# Fitting an antibody to an ABM domain-containing protein

How can an antibody satisfy a surface that mixes aromatic rings, acidic side chains and small polar groups across helices, strands and loops? That is the problem posed by this site on an ABM domain-containing protein. All structures and binding effects here are computed, not measured.

Target: MYTATFTFMPGEFDEAFYALDESIAQLTRAMPGYLGEESWTNASTGLVSNVYYWESMEALQALMKHPAHLDAKRQQARWLKGYQVVIAQVVSSYGDGGIEHPLAPRALANRGD

Starting antibody Fv: VH: EVQLVESGAEVKKPGSSVKVSCKASGDTFSKDAISWVRQAPGQGLEWMGGIRIVGDNKNYAQKFQGRVTITADESTSTAYMELSSLRSEDTAVYYCARIFLPEVVRWGKGLALDVWGQGTTVTVSS VL: QSALTQPASVSGSLGQSVTISCTGSSSDIGRHNSVSWYQQHPGKAPNLMIYDSNRASGVSNRFSGSKSGNTASLTISGLQAEDEADYYCSSIRINFYIVFGGGTKLTVL

A model of the two together, with the target as the first chain:
């Protein structure tokens, strides 16, 4: 399993931003190997951190190379003051079920990895 | 527990300005956002603008842009709203209200105007 | 003209349920907007009832909120006389820009 973490500082969001964001979200939810996402913001700074969960690197790469995603990436300077992306392999995932989480059904501890 | 206490009622003439204060009790003021919402007699709620205290970030409704100034004084835990060039249509109750901002929150979730002032009646009469 | 559309009025009998709708654009009601509901009795300040799908502290479990697409809904079950009030929906963007619905007058018959 892989994570893609997209951390950014929002600029000015307009109707075009919200339409494109919804389009990419719909595309992503329909892609094989997408496991879910979580999105957080630091209320004091306004930083947003989106964490996306993928079954495989191949599945993640299919989104990254998709024409609609590439088009959205070309336009991000219109709306973002800055960003950082981190892609990581999941070594372990576990929890007590006390929170809802995209990986809760897929705990790696049961795999003995 | 947080409370918001606004300044007293005001009677103003057309063309003048009004400055309403909103004093927060409690120790979270610097981490919150304060909004100003007005309600004309028999009308609905109308957002005027707000301020995120940290970073002194302000945002105003387009209708009030150029007439409204929102400020905050962290040392007194007080927010201010000043409305200039008053006209009879500005006769309303003016509320301050708080958005509680935890250190980290899920994007697009958990934000609301959770604490409201008692309202300040501003009457603009010719 | 409010950016959020609510019915001007709704009514229901004691003990019944009512639902108040709130519809907006994707920029006002979407995946990145907090939606909240306020109750206002005559001569009083508004009171937070619901934020997203959660009840504010001290709010009866007769009140519930939901959102689907660009429409948020407030449902009040087991209507009581004190529920007669004006109800406003609101959305909050990340930059704390706020819009209100036009308000809905609830009459309890």
């Amino acid at each position: 399993m892989y994570t893609a973490t997209f951390t950014f500082m929002p600029g000015e969001f307009d109707e075009a931003f919200y339409a494109l964001d919804e389009s990419i979200a719909q595309l992503t939810r329909a892609m094989p190997g997408y496991l879910g996402e979580e999105s957080w913001t630091n209320a004091s700074t306004g930083l947003v951190s989106n964490v996306y969960y993928w079954e495989s690197m191949e599945a993640l790469q299919a989104l990254m190379k998709h024409p609609a995603h590439l088009d959205a990436k070309r336009q991000q300077a219109r709306w973002l003051k800055g960003y950082q992306v981190v892609i990581a392999q999941v070594v372990s995932s576990y929890g007590d079920g006390g929170i809802e989480h995209p990986l809760a059904p897929r705990a790696l501890a049961n795999r003995g990895d | 527990e947080v409370q918001l206490v606004e300044s007293g009622a005001e009677v103003k003439k057309p063309g003048s300005s009004v400055k309403v204060s909103c004093k927060a009790s409690g120790d979270t003021f610097s981490k919150d956002a304060i909004s100003w919402v007005r309600q004309a007699p028999g009308q609905g709620l109308e957002w005027m603008g707000g301020i995120r205290i940290v970073g002194d970030n302000k945002n105003y409704a387009q209708k009030f842009q150029g007439r409204v100034t929102i400020t905050a004084d962290e040392s007194t835990s007080t927010a201010y709203m000043e409305l200039s060039s008053l006209r009879s249509e500005d006769t309303a109750v003016y509320y301050c209200a708080r958005i509680f901002l935890p250190e980290v929150v899920r994007w697009g979730k958990g934000l609301a105007l959770d604490v409201w002032g008692q309202g300040t009646t501003v009457t603009v009469s010719s | 003209q409010s950016a959020l559309t609510q019915p001007a009025s709704v009514s229901g009998s004691l003990g019944q349920s009512v639902t108040i709708s709130c519809t907006g654009s994707s920029s006002d009601i979407g995946r990145h907007n907090s939606v909240s509901w306020y109750q206002q009795h005559p001569g009083k300040a508004p009171n937070l009832m619901i934020y997203d799908s959660n009840r504010a502290s001290g709010v009866s479990n007769r009140f519930s909120g939901s959102k689907s697409g660009n429409t948020a809904s407030l449902t009040i079950s087991g209507l009581q006389a004190e529920d007669e009030a004006d109800y406003y929906c609101s959305s909050i963007r990340i930059n704390f820009y706020i819009v209100f619905g036009g308000g809905t007058k609830l009459t309890v018959l």

HC and LC mark the antibody's heavy and light chains, and numbering is sequential along each chain. Every round mutates the parent sequence, the best design so far, which changes only where stated.

## Round 1

What follows from HC Val105 to Tyr with LC Ile94 to Leu?

The pair ranks higher and becomes the parent sequence. The starting antibody cannot be placed reliably on the target. Now HC Tyr105 pairs its backbone with target Thr41 and rests against Thr41 and Ala43, while LC Leu94 meets target Phe13. Either mutation could be responsible.

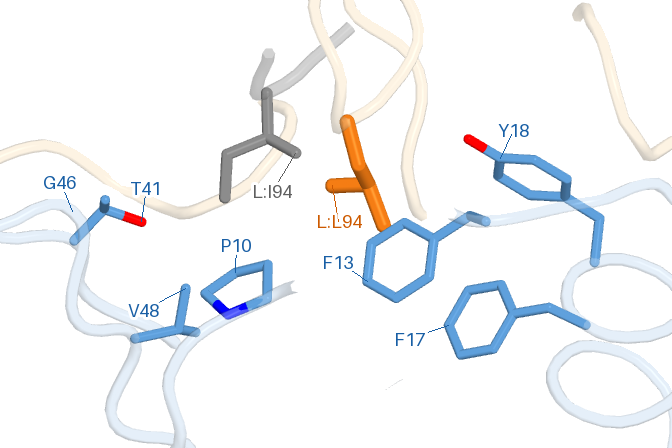
LC Ile94 to Leu near target Phe13, Phe17 and Tyr18, with the old side chain gray, the new one orange and target residues blue. Dashes in these pictures mark polar contacts in a single prediction; the text counts only contacts that most of the models share.

## Round 2

How do HC Val104 to Glu and HC Trp107 to Val fare?

The ranking is essentially unchanged, so neither is kept. HC Val107 trades tryptophan's contacts with target Phe8, Phe13, Phe17 and Val48 for backbone pairing with target Ser39. HC Glu104 loses valine's contact with target Trp40. Gains and losses may cancel.

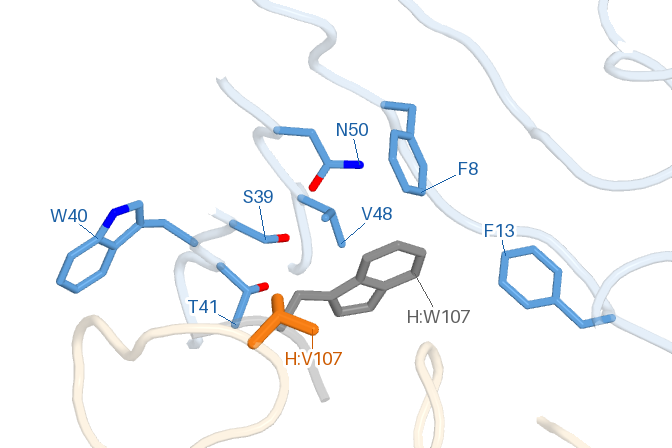
HC Trp107 to Val among target Phe8, Phe13, Ser39 and Trp40.

## Round 3

What do HC Arg52 to Phe and LC Leu94 to Tyr do?

They bring a predicted loss. In the parent sequence, HC Arg52 hydrogen-bonds to the backbone of target Ala43, and LC Leu94 touches target Phe13. The variant has no dependable binding geometry, so contacts cannot show which mutation matters.

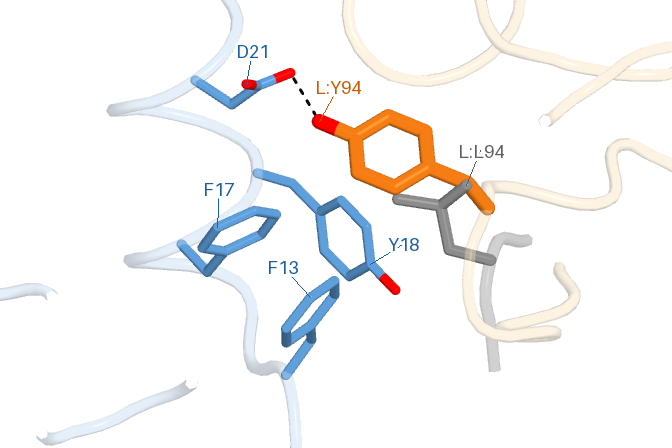
LC Leu94 to Tyr beside target Phe13, Phe17 and Tyr18.

## Round 4

Where does HC Asn57 to Arg with HC Trp107 to Thr rank?

Far higher, and both are carried forward. HC Thr107 gives up tryptophan's hydrophobic contacts, pairs backbones with target Ser39, and hydrogen-bonds to target Ser39, Thr41 and the backbone of Trp40 and Thr41. A small hydroxyl side chain plausibly suits this strand's polar groups. HC Arg57 also bonds to the backbone of target Ala43, whereas asparagine had no lasting contact, so the credit cannot be divided.

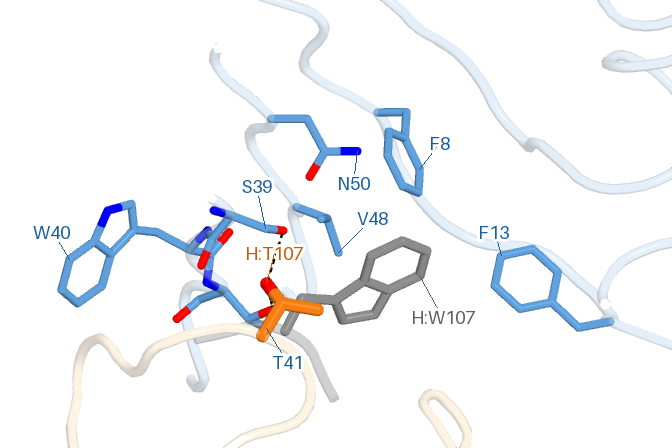
HC Trp107 to Thr alongside target Ser39, Trp40 and Thr41.

## Round 5

What is expected of HC Arg106 to Pro with HC Thr107 to Val?

They are expected to hurt greatly, and no credible pose remains. HC Arg106 normally lies against target Trp40 and bonds to the backbone of target Glu100. Proline constrains the loop and valine lacks threonine's hydroxyl, either of which could unsettle the strand pairing.

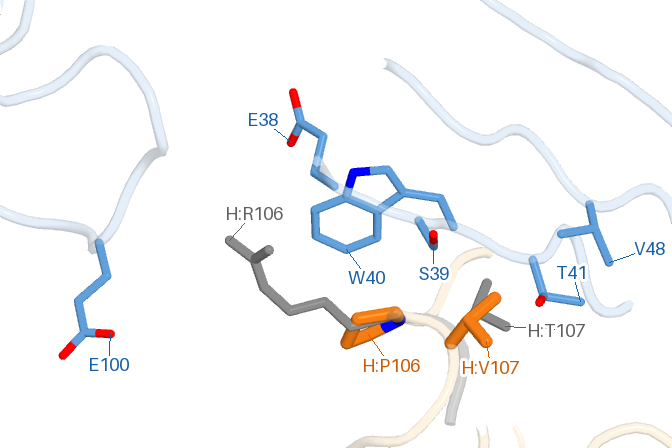
HC Arg106 to Pro and HC Thr107 to Val near target Ser39, Trp40 and Glu100.

## Round 6

How does HC Arg52 to Phe combine with HC Tyr105 to Val?

The combination ranks far worse and cannot be positioned with confidence. HC Arg52 has no persistent contact in this parent sequence, which suggests that losing tyrosine's contact with target Thr41 and Ala43 matters. However, HC Phe52 also accompanies the lost pose in round 3.

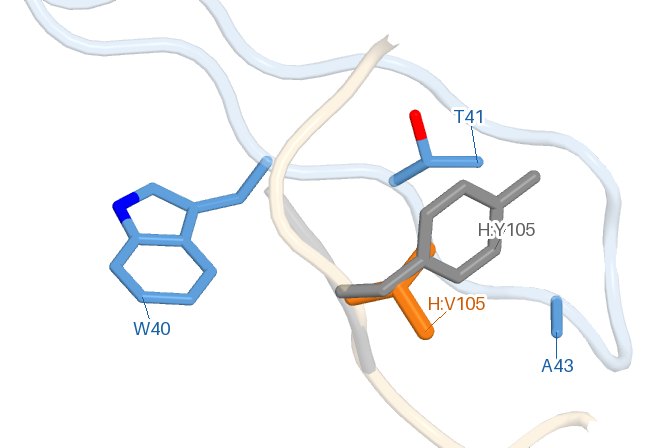
HC Tyr105 to Val beside target Trp40, Thr41 and Ala43.

## Round 7

What if HC Tyr105 to Val and HC Thr107 to Trp restore the starting residues?

The predicted loss is large, and the complex has no reliable arrangement. Both outgoing residues pair with the target's backbone, at Thr41 and Ser39 respectively. Their side chains probably help hold the loop in register.

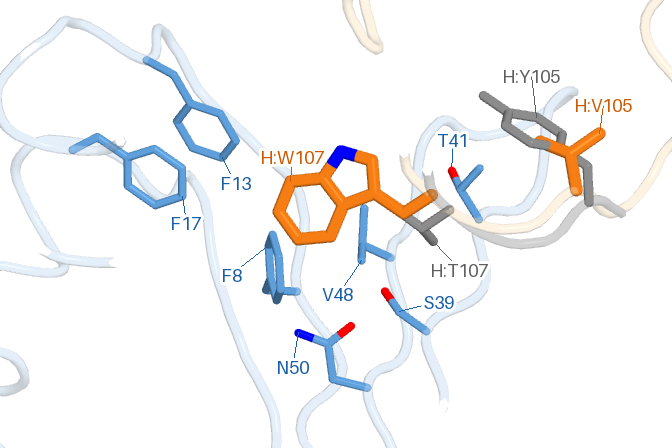
HC Tyr105 to Val and HC Thr107 to Trp near target Phe13, Ser39 and Thr41.

## Round 8

How do HC Glu103 to Ile and HC Val104 to Ile perform?

They underperform heavily in silico. HC Ile103 keeps the backbone pairing with target Ala43 but loses glutamate's hydrogen bond to Ser44. HC Ile104 retains target Trp40 and adds Asn42, while LC Arg93 slips off target Tyr18. These modest changes do not fully explain so large a drop.

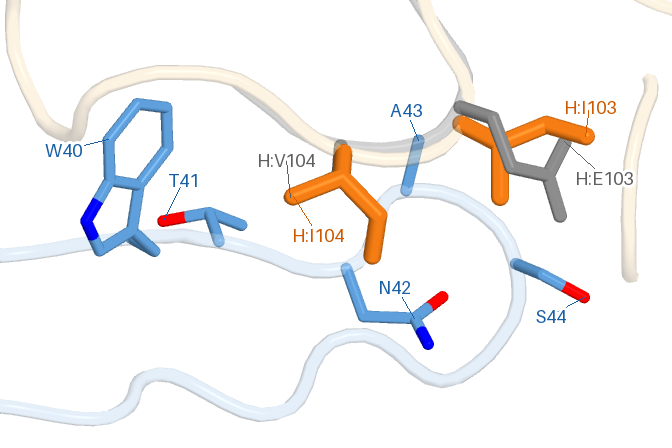
HC Glu103 to Ile and HC Val104 to Ile by target Trp40, Asn42 and Ser44.

## Round 9

What comes of HC Tyr105 to Thr with LC Arg93 to Trp?

This design ranks far lower and lacks a trustworthy pose. Tryptophan cannot reproduce the salt bridge from LC Arg93 to target Glu15, and threonine offers target Thr41 and Ala43 less surface than tyrosine. Both may contribute.

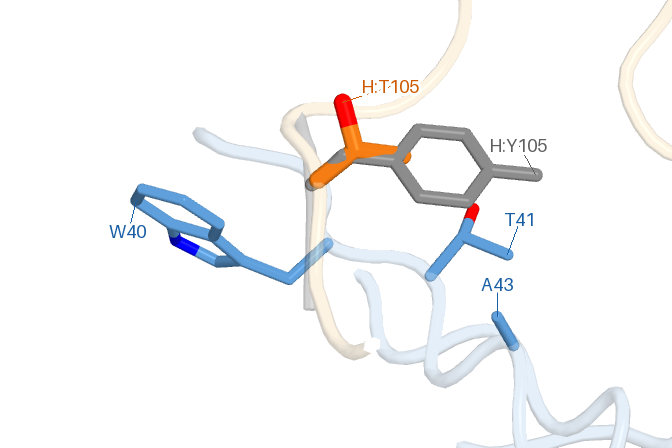
HC Tyr105 to Thr near target Trp40, Thr41 and Ala43.

## Round 10

What is the effect of HC Thr107 to Ser with LC Asn95 to Trp?

A large predicted loss follows. Serine keeps most of threonine's bonding, except to the backbone of target Trp40. LC Asn95 only grazes target Tyr18, whereas tryptophan presses against target Pro10 and Phe13. The antibody shifts, separating HC Val104 from target Trp40 and moving HC Arg57 from target Ala43 toward the like-charged Lys81. The bulky ring may drive that movement.

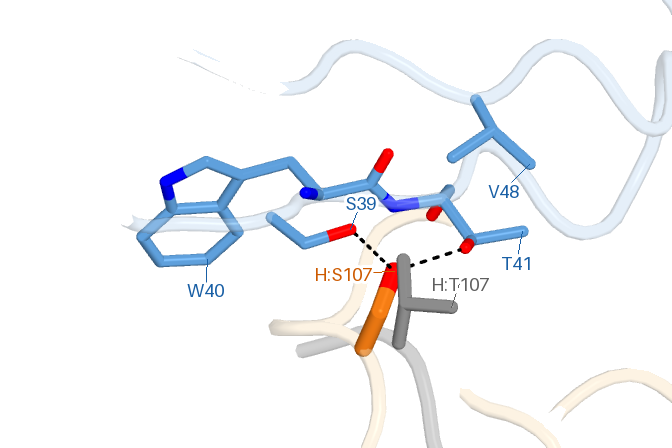
HC Thr107 to Ser alongside target Ser39, Trp40 and Thr41.

## Round 11

Where do HC Thr107 to Trp and LC Leu94 to Ile leave the design?

It ranks lower. HC Trp107 returns to the target's phenylalanine cluster and Val48, abandoning the strand hydrogen bonds. LC Ile94 keeps target Phe13 and adds Pro10, but the salt bridge from LC Arg93 to target Glu15 disappears. Added hydrophobic contact apparently fails to replace the polar network.

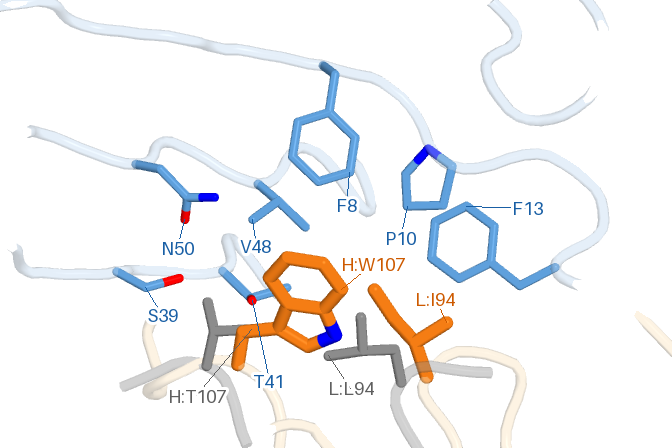
HC Thr107 to Trp and LC Leu94 to Ile among target Phe8, Pro10, Phe13 and Ser39.

## Round 12

How does LC Ser27 to Thr with LC Asp28 to Phe compare?

It outperforms the parent sequence in silico and replaces it. LC Thr27 loses serine's hydrogen bond to target Glu15 but touches Glu22 as well as Tyr18. LC Leu94 gains target Phe17 and a backbone hydrogen bond to Tyr18, while LC Arg31 exchanges a salt bridge with target Asp21 for contact with Arg29. Neither residue at LC 28 engages the target consistently, so the benefit may come from resettling along the helix.

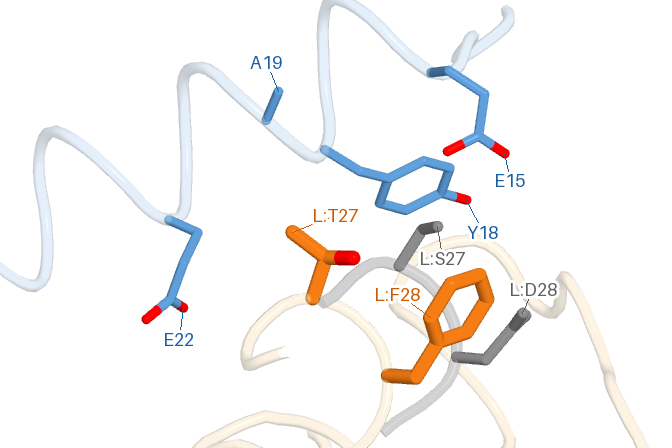
LC Ser27 to Thr and LC Asp28 to Phe near target Glu15, Tyr18 and Glu22.

## Round 13

What happens with LC Ile29 to Met and LC Asn95 to Phe?

The pair is expected to hurt. LC 29 has no stable target contact before or after. LC Phe95 reaches target Phe8, Pro10, Phe13 and Val48 but forfeits asparagine's bond to the backbone of target Gly11. HC Thr107 also loses its bond to the backbone of target Thr41. As in round 10, a ring here may disturb neighbouring contacts.

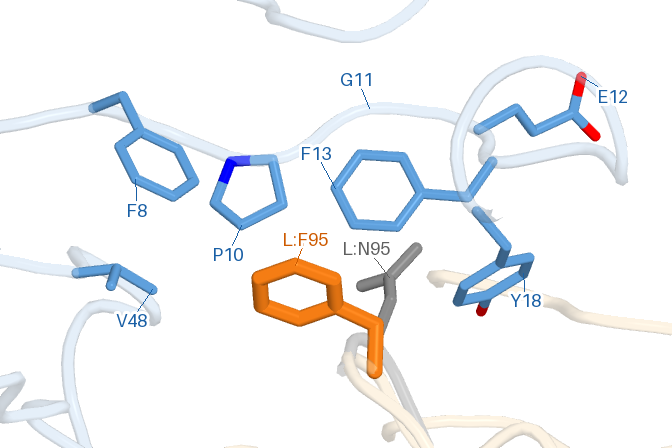
LC Asn95 to Phe among target Phe8, Pro10, Gly11 and Phe13.

## Round 14

How does HC Lys31 to Leu fare with LC Ile29 to Met?

The variant ranks worse. HC Leu31 touches target Ala43 and Ser44, where lysine has no regular partner, but LC Thr27 loses target Tyr18. LC Met29, still without lasting contact, appears in round 13 too and may perturb its own loop, though it is never tested alone.

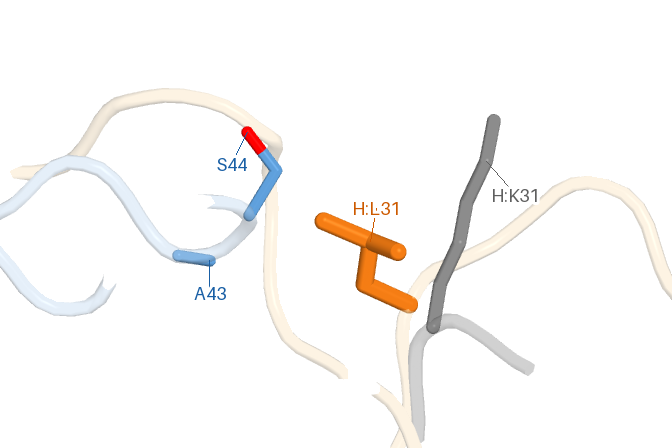
HC Lys31 to Leu beside target Ala43 and Ser44.

## What this target wants

The best design combines the mutations of rounds 1, 4 and 12. It ranks far higher than the start, with moderate confidence in its predicted interface.

Final sequence: VH: EVQLVESGAEVKKPGSSVKVSCKASGDTFSKDAISWVRQAPGQGLEWMGGIRIVGDRKNYAQKFQGRVTITADESTSTAYMELSSLRSEDTAVYYCARIFLPEVYRTGKGLALDVWGQGTTVTVSS VL: QSALTQPASVSGSLGQSVTISCTGSSTFIGRHNSVSWYQQHPGKAPNLMIYDSNRASGVSNRFSGSKSGNTASLTISGLQAEDEADYYCSSIRLNFYIVFGGGTKLTVL

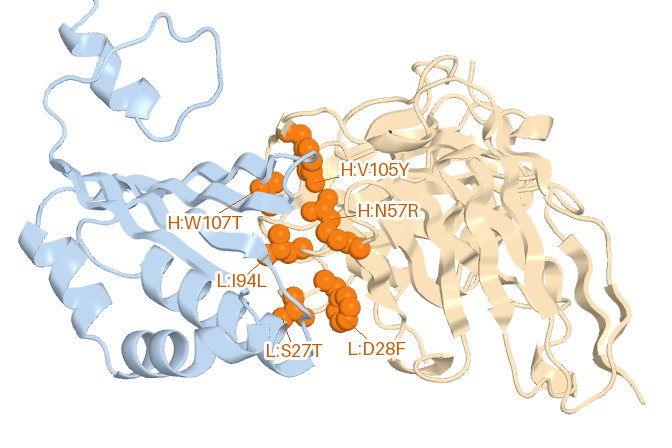
The final complex, with the target pale blue, the antibody pale orange and side chains that differ from the start as orange spheres.

The predictions favor an HC loop that pairs backbones with target Ser39, Thr41 and Ala43. Its preferred side chains are a small hydroxyl at HC Thr107, an aromatic ring at HC Tyr105, a compact hydrophobe at HC Val104 and a hydrogen-bond acceptor at HC Glu103. HC Arg57 and HC Arg106 supply long donors that reach the target's backbone.

Across the neighbouring helix and loop, they favor LC Arg93 opposite target Glu15, LC Leu94 against target Phe13 and Phe17, polar LC Asn95 by target Gly11, and small LC Thr27 on target Tyr18 and Glu22.

They disfavor rings at LC 95 or HC 107, small branched residues at HC 105, and possibly HC Phe52, HC Pro106 and LC Met29. Because the mutations come in pairs, each preference is an inference, but trading hydrogen bonds for hydrophobic bulk repeatedly brings a predicted loss.